# A minibinder against archaeal Spt5

The chemical problem at this site is that greasy side chains, charged side chains and exposed strand backbone lie close together. A binder has to cover the first without stripping water from polar groups for which it offers no partner. The target is the transcription elongation factor Spt5 from Archaeoglobi, possibly just one domain of it, and the binder has 93 residues. All structures and binding effects here are computed rather than measured, and could be mistaken.

Target sequence: MSKFFLLKTTANQEKVVANLMEMAVKKYQLSVYSIMSPKEVKGYVFVEAEGMEDLLKAIRGVPHVKGVVKGEVGFHEIEHFLVPRKAAEQIKEGYRVEIVSGPFKGEMAVVKRVDEAKNEITVELIDAVVPIPITVKADHVRVIDRMEEEV

Starting binder: MSEAEIIKELLKKYPNFFEDLSEWLKEKGFDHFIVGNKPHPPLPERMVVYLIGIYLNANEEQKKIFLEKLEEIFKEYVSEEKYEKFKKVLEES

Folding the sequences together gives this model.
Amino acid sequence: MSKFFLLKTTANQEKVVANLMEMAVKKYQLSVYSIMSPKEVKGYVFVEAEGMEDLLKAIRGVPHVKGVVKGEVGFHEIEHFLVPRKAAEQIKEGYRVEIVSGPFKGEMAVVKRVDEAKNEITVELIDAVVPIPITVKADHVRVIDRMEEEV
Amino acid sequence: MSEAEIIKELLKKYPNFFEDLSEWLKEKGFDHFIVGNKPHPPLPERMVVYLIGIYLNANEEQKKIFLEKLEEIFKEYVSEEKYEKFKKVLEES
């Protein structure tokens, strides 16, 4: 029955905010269950609590709090930010991608192999005179087209 | 046995597991991942997600000491077999 809330903070003050909130939660025995500031999400703290009232008591007088984002957030949003998805899991053989980092930045390529365990893909550049397979990090490409047959 | 069932079993013998782990994480300088409080710890299913998140956001040295800490706790309150299963889930995430 717990709910999740998103707390907006001053960037790089998330740890200070979370620590001060924890002190208040313990002192007043508030029904606040989790306080999370994932590395990838600056300027926000995720809070699990019984209700908004518990959150508001926990942030009373805490510096660097800019406000509570209106409405609850779903656990799927929390999970998304806590557990980074591997980009390779969203790429299949035959997809067209643009390389967005490294020495081949800006080149278009076709995916020939996916290694989900290493989060890597092997591609062949579309415009290359010689089909040369290259292996890049899956995070260093942008999917342009899924390979579909046309009538 | 699911990972959440392993955590539920752990909590029966070690109710303060997550609070104590949270304090240990803070002491060891784990970044931006302050896990909750009492009196109501997260549900076992959500703890699994949190433990995976802690592991994936840790650097290699932190991953090593985190697994060592979990091994110590799981062997004492659950079993080595269930620790190895849980470790595999963390490493494969």

The starting binder lays a long loop, including H32, F33, I34, N37 and H40, along the target strand running from Y33 to M36 and the helix bearing A18 and V25. The binder's helix 3, with R46, V49, Y50, I52, L56 and N57, faces the target's F4, E48, F75, L82 and V83. Its helix 2 adds salt bridges to the target's E22 and K26.

## The two ends of helix 3

In trial 1, the L56M variant is predicted to perform on par with the starting design, which is retained. Leucine near the end of helix 3 rests against the target's V83 and P84, while methionine reaches only P84. Both are hydrophobic and similar in size, and the contact with V83 seems to count for little.

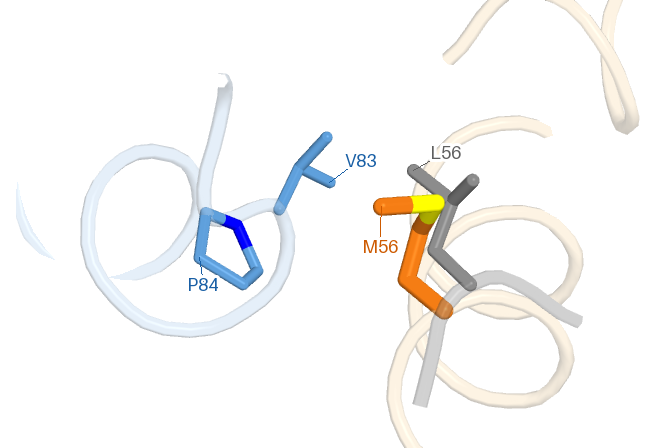
Close-up of L56M beside the target's V83 and P84, with the old side chain gray, the new one orange and target residues blue. Throughout, dashed lines are the polar contacts of just the one model drawn; only those that persist from model to model count as bonds in the text.

Trial 2 combines P42A and R46K, and predicted binding improves, so both are carried forward. Loop position 42 only grazes the target with either side chain. At the start of helix 3, arginine lay against the target's F4 and F75, hydrogen-bonded to S2 and paired with E48. Lysine keeps just the aromatic contacts in this model, while the binder's H40 and P41 gain contacts with the target's strand. The arginine's polar bonds look dispensable, but this trial cannot divide the credit.

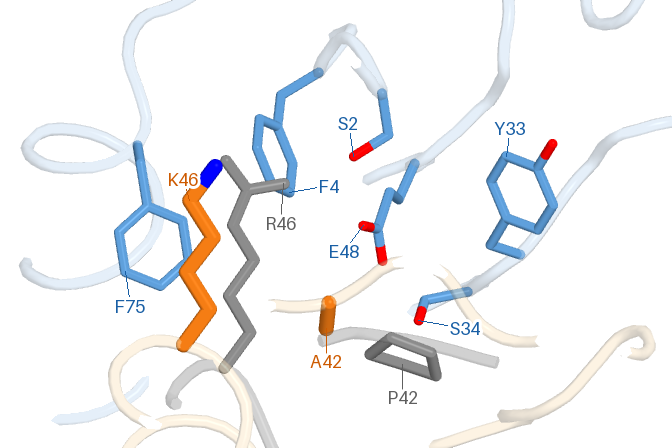
Close-up of R46K and P42A with the target's S2, F4, Y33, S34, E48 and F75.

## The strand-side loop and the face of helix 3

Trial 3 introduces V35L and N37L, and modelled binding moves upward, making this the best design so far. Position 35 skims the target's Y33 and S34 both before and after. Position 37 changes much more: asparagine made only glancing contact in the preceding design, whereas leucine nestles among the target's E22, V25, V32, Y33 and I35 and forms a backbone hydrogen bond with Y33. Filling this largely nonpolar hollow between helix and strand is a plausible explanation, though neither substitution is tested alone.

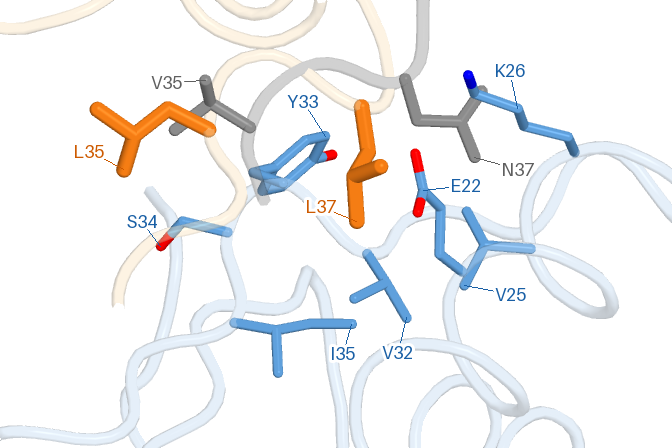
Close-up of N37L and V35L with the target's E22, V25, K26, V32, Y33, S34 and I35.

The trial 4 variant, with V49H and N57H, loses a great deal of predicted affinity and is set aside. Valine 49 lay against the target's F75, E79 and L82; histidine meets F75 and V83 instead. Asparagine 57 hydrogen-bonded to the target's K39, and its replacement turns to P38 and E40. The binder's H32 and G36 also lose backbone bonds to the target. Either ring might shift helix 3 enough to disturb the loop.

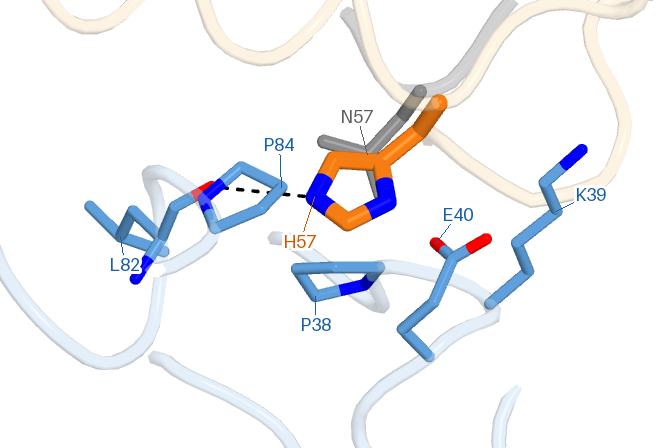
Close-up of N57H with the target's P38, K39, E40, L82 and P84.

Trial 5 makes I34S, and the computed result is a loss relative to the best design so far. This loop isoleucine covered the target's A18 and E22, with its backbone bonded to the target's I35. Serine makes only fleeting contact and loses that bond. Although serine can form the same backbone bonds in principle, a hydrophobic side chain probably helps hold the backbone in position.

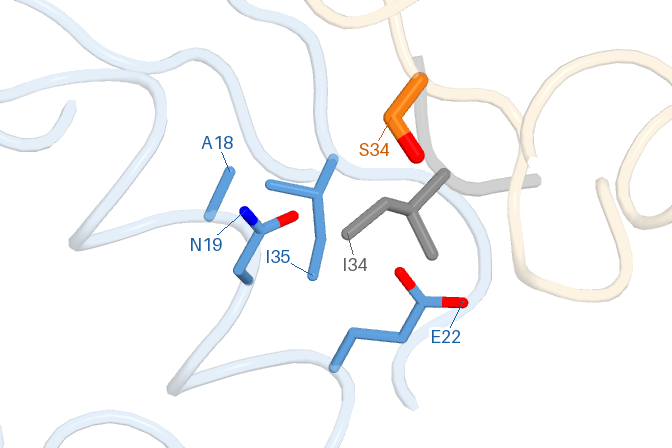
Close-up of I34S with the target's A18, N19, E22 and I35.

In trial 6, H32D with V49L performs about as well as the best design so far in the prediction, and is not adopted. Aspartate gives up the histidine's hydrogen bonds to the target's S37 and its snug contact with K39. Leucine 49 still covers the target's F75 and E79, but not L82. New backbone bonds from the binder's K38 and H40 may offset these losses.

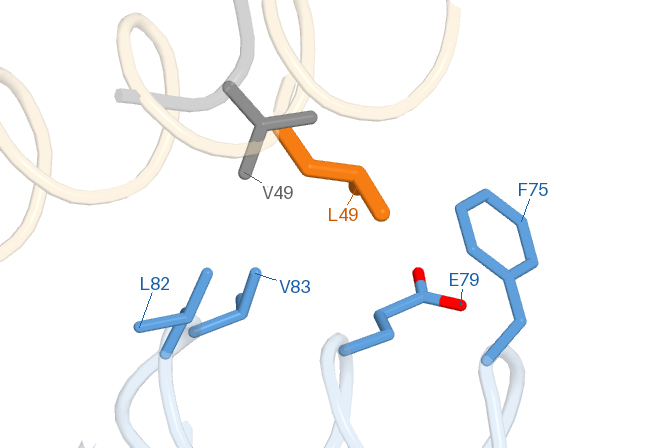
Close-up of V49L with the target's F75, E79, L82 and V83.

## The first turns of helix 3 and the approach to them

Trial 7 tests Y50R, and predicted binding worsens sharply. Tyrosine answers both kinds of chemistry here, with its ring against the target's M36 and L82 and hydrogen bonds to S34 and E48. Arginine offers only a salt bridge to E48. That charge pair apparently cannot repay the loss of the ring's nonpolar contacts and the cost of bringing a charge into a sheltered spot.

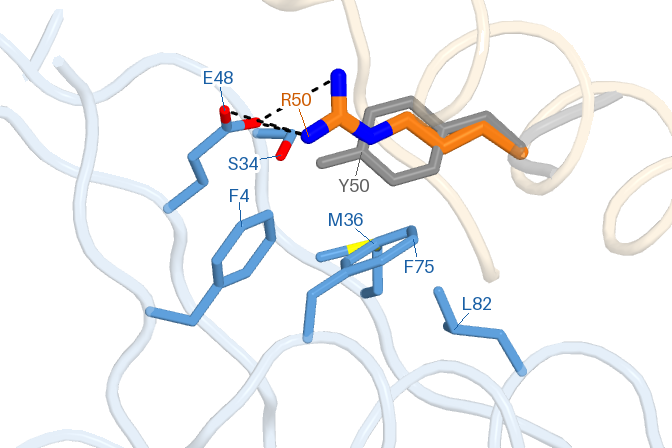
Close-up of Y50R with the target's F4, S34, M36, E48, F75 and L82.

With A42P in trial 8, modelled binding moves upward, and the restored proline is kept. Neither residue holds a lasting contact with the target, so local contacts do not explain the result. Proline may stiffen the loop, whose H32 and F33 now reach the target's K15 and P38. The reversal also suggests that R46K drove the gain in trial 2, although the surrounding sequence has changed since.

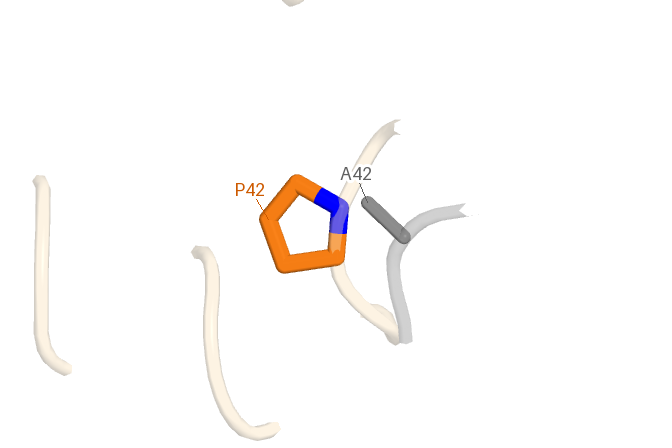
Close-up of A42P, with no target residue near enough to be drawn.

In trial 9, the K46V variant gains predicted affinity and becomes the best design so far. Valine touches the same target rings as lysine, F4 and F75, and the binder's Y50 settles against the target's S34. Across arginine, lysine and valine, the aromatic contact is the constant. A compact nonpolar group presumably supplies it without having to immobilize a long, charged chain.

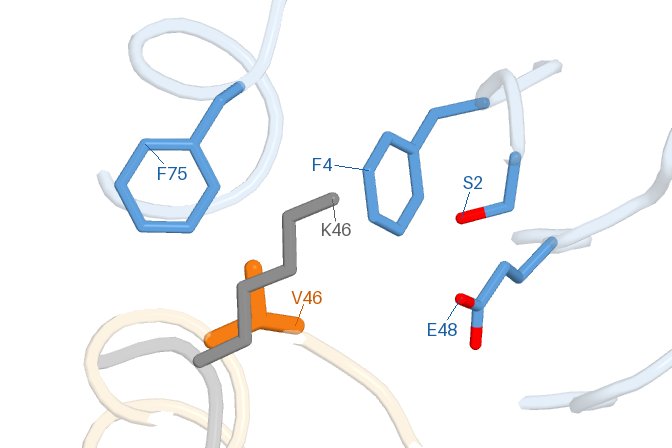
Close-up of K46V with the target's S2, F4, E48 and F75.

## Loop side chains and their helical neighbours

Trial 10 makes L35F, and the computed result is a large loss. Leucine only brushes the target's Y33, S34 and M36, whereas phenylalanine presses against S34 and M36. More contact is therefore no guarantee of improvement. The contacts do not account for the loss, though a rigid ring may fit poorly between loop and strand.

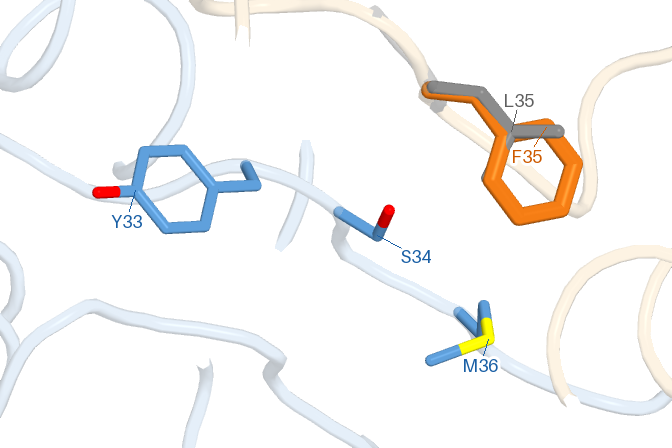
Close-up of L35F with the target's Y33, S34 and M36.

In trial 11, I52A is predicted to perform on par with the best design so far, which stays in place. Alanine still reaches the target's V83, as isoleucine did, and the binder's L56 now touches it too. The extra bulk at this point on helix 3 appears unnecessary.

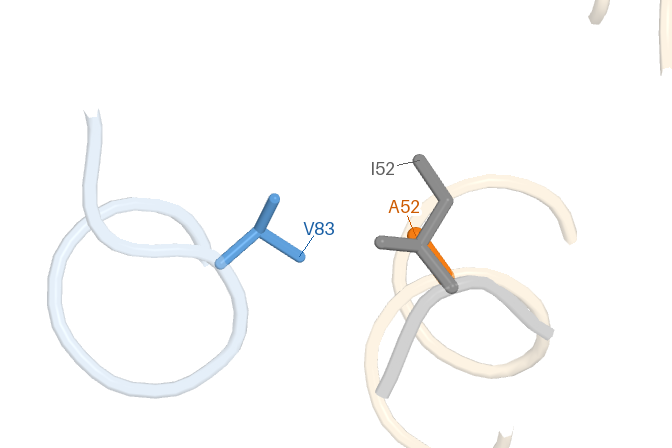
Close-up of I52A with the target's V83.

Trial 12 brings H40W, and predicted binding worsens greatly. The loop histidine rested against the target's Y33, while tryptophan finds no stable partner. The larger ring system probably cannot take up the same position, so it forfeits a ring-to-ring contact without replacing it.

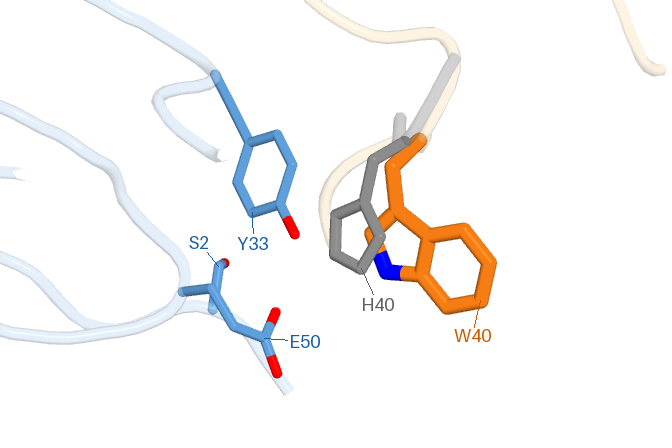
Close-up of H40W with the target's S2, Y33 and E50.

After F33Y in trial 13, modelled binding moves steeply downward. The binder's phenylalanine sat against the target's M36 and L82; tyrosine loses L82 and only skims I35 and M36. The adjacent binder residue, H32, also loses hydrogen bonds to the target's S37. The likely cause is that this nonpolar seat has no room or partner for a hydroxyl, so the ring moves and takes the loop with it.

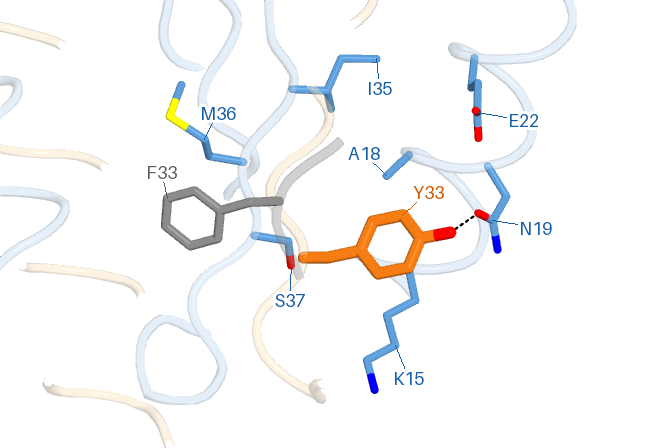
Close-up of F33Y with the target's K15, A18, N19, E22, I35, M36 and S37.

The trial 14 variant, carrying L35I and L37F, loses much predicted affinity. Isoleucine 35 remains in light contact with the target. Phenylalanine 37 keeps the leucine's partners and adds the target's K26 and S34, but the binder's F33 leaves L82 and its H32 loses hydrogen bonds to S37. An overfilled hollow or the branching of isoleucine next to the backbone could displace the loop, and the trial cannot tell these apart.

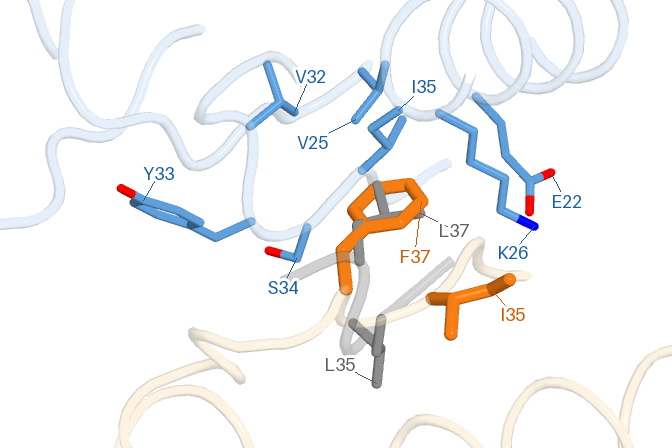
Close-up of L37F and L35I with the target's E22, V25, K26, V32, Y33, S34 and I35.

Trial 15 tests V49G, and the computed result is parity, so valine stays. Glycine gives up the valine's close contacts with the target's F75, E79 and L82. Meanwhile the binder's Y50 trades L82 for F4 and a hydrogen bond to S34, which may compensate. Position 49 seems to contribute less than its contacts suggest.

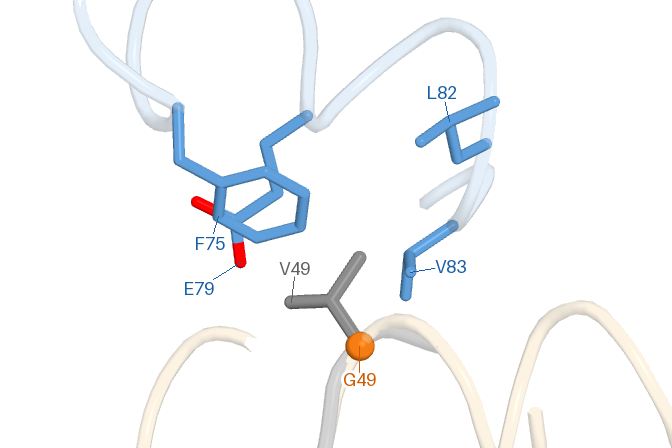
Close-up of V49G with the target's F75, E79, L82 and V83.

In trial 16, the L35A variant is predicted to perform far worse than the best design so far. Alanine, like leucine, only brushes the target's strand, and the binder's H32 loses a hydrogen bond to the target's S37. Since both a smaller and a larger side chain fare badly here, leucine may shape the loop or support it against the rest of the binder. Its target contacts alone do not explain the sensitivity.

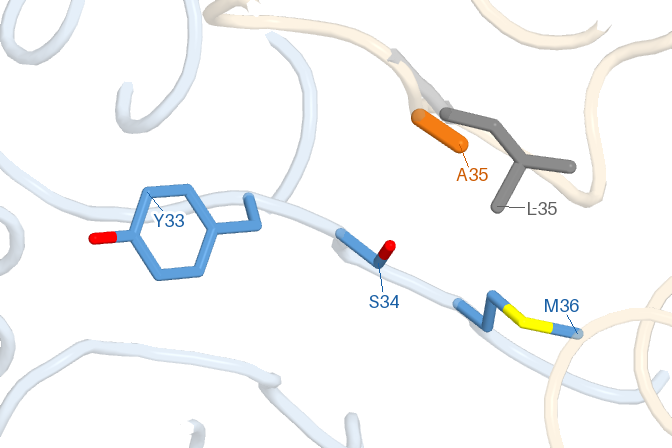
Close-up of L35A with the target's Y33, S34 and M36.

## The whole interface

The overall best design comes from trial 9 and differs from the start by V35L, N37L and R46V. It is predicted to bind far better than the starting binder, with a confidently modelled interface.

Final binder: MSEAEIIKELLKKYPNFFEDLSEWLKEKGFDHFILGLKPHPPLPEVMVVYLIGIYLNANEEQKKIFLEKLEEIFKEYVSEEKYEKFKKVLEES

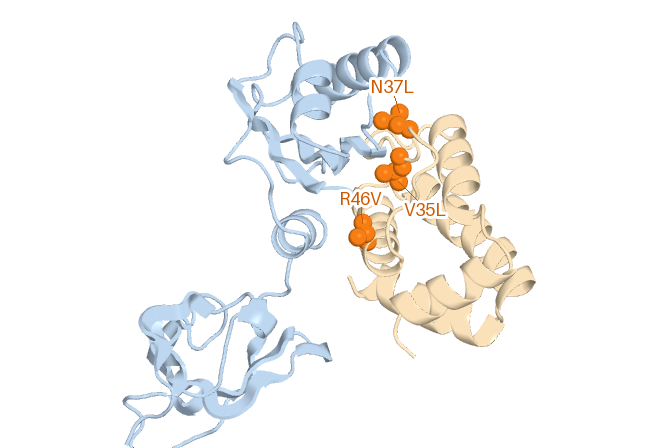
The final complex, with the target pale blue, the binder pale orange and side chains that differ from the start as orange spheres.

The predictions favor a binder loop that pairs its backbone with the target's Y33, I35 and S37 and is held there by closely fitting side chains. On the binder, that means phenylalanine at 33 against the target's M36 and L82, a hydrophobic residue at 34 over A18, and histidine at 40 against the target's Y33. Leucine at 37 suits the hollow by the target's V25 and V32, though it was only introduced together with leucine at 35. Leucine at 35 and proline at 42 are preferred despite little direct contact.

On helix 3, the predictions favor a small hydrophobic residue at 46 against the target's F4 and F75, and tyrosine at 50 for both ring contact and hydrogen bonding to E48. Positions 49, 52 and 56 tolerate the nonpolar replacements tried. They argue against trading nonpolar contact for charge at 46 or 50, adding a hydroxyl at 33, putting serine at 34, enlarging 40, or making 35 much larger or smaller. The pairs V49H with N57H and L35I with L37F are also best avoided.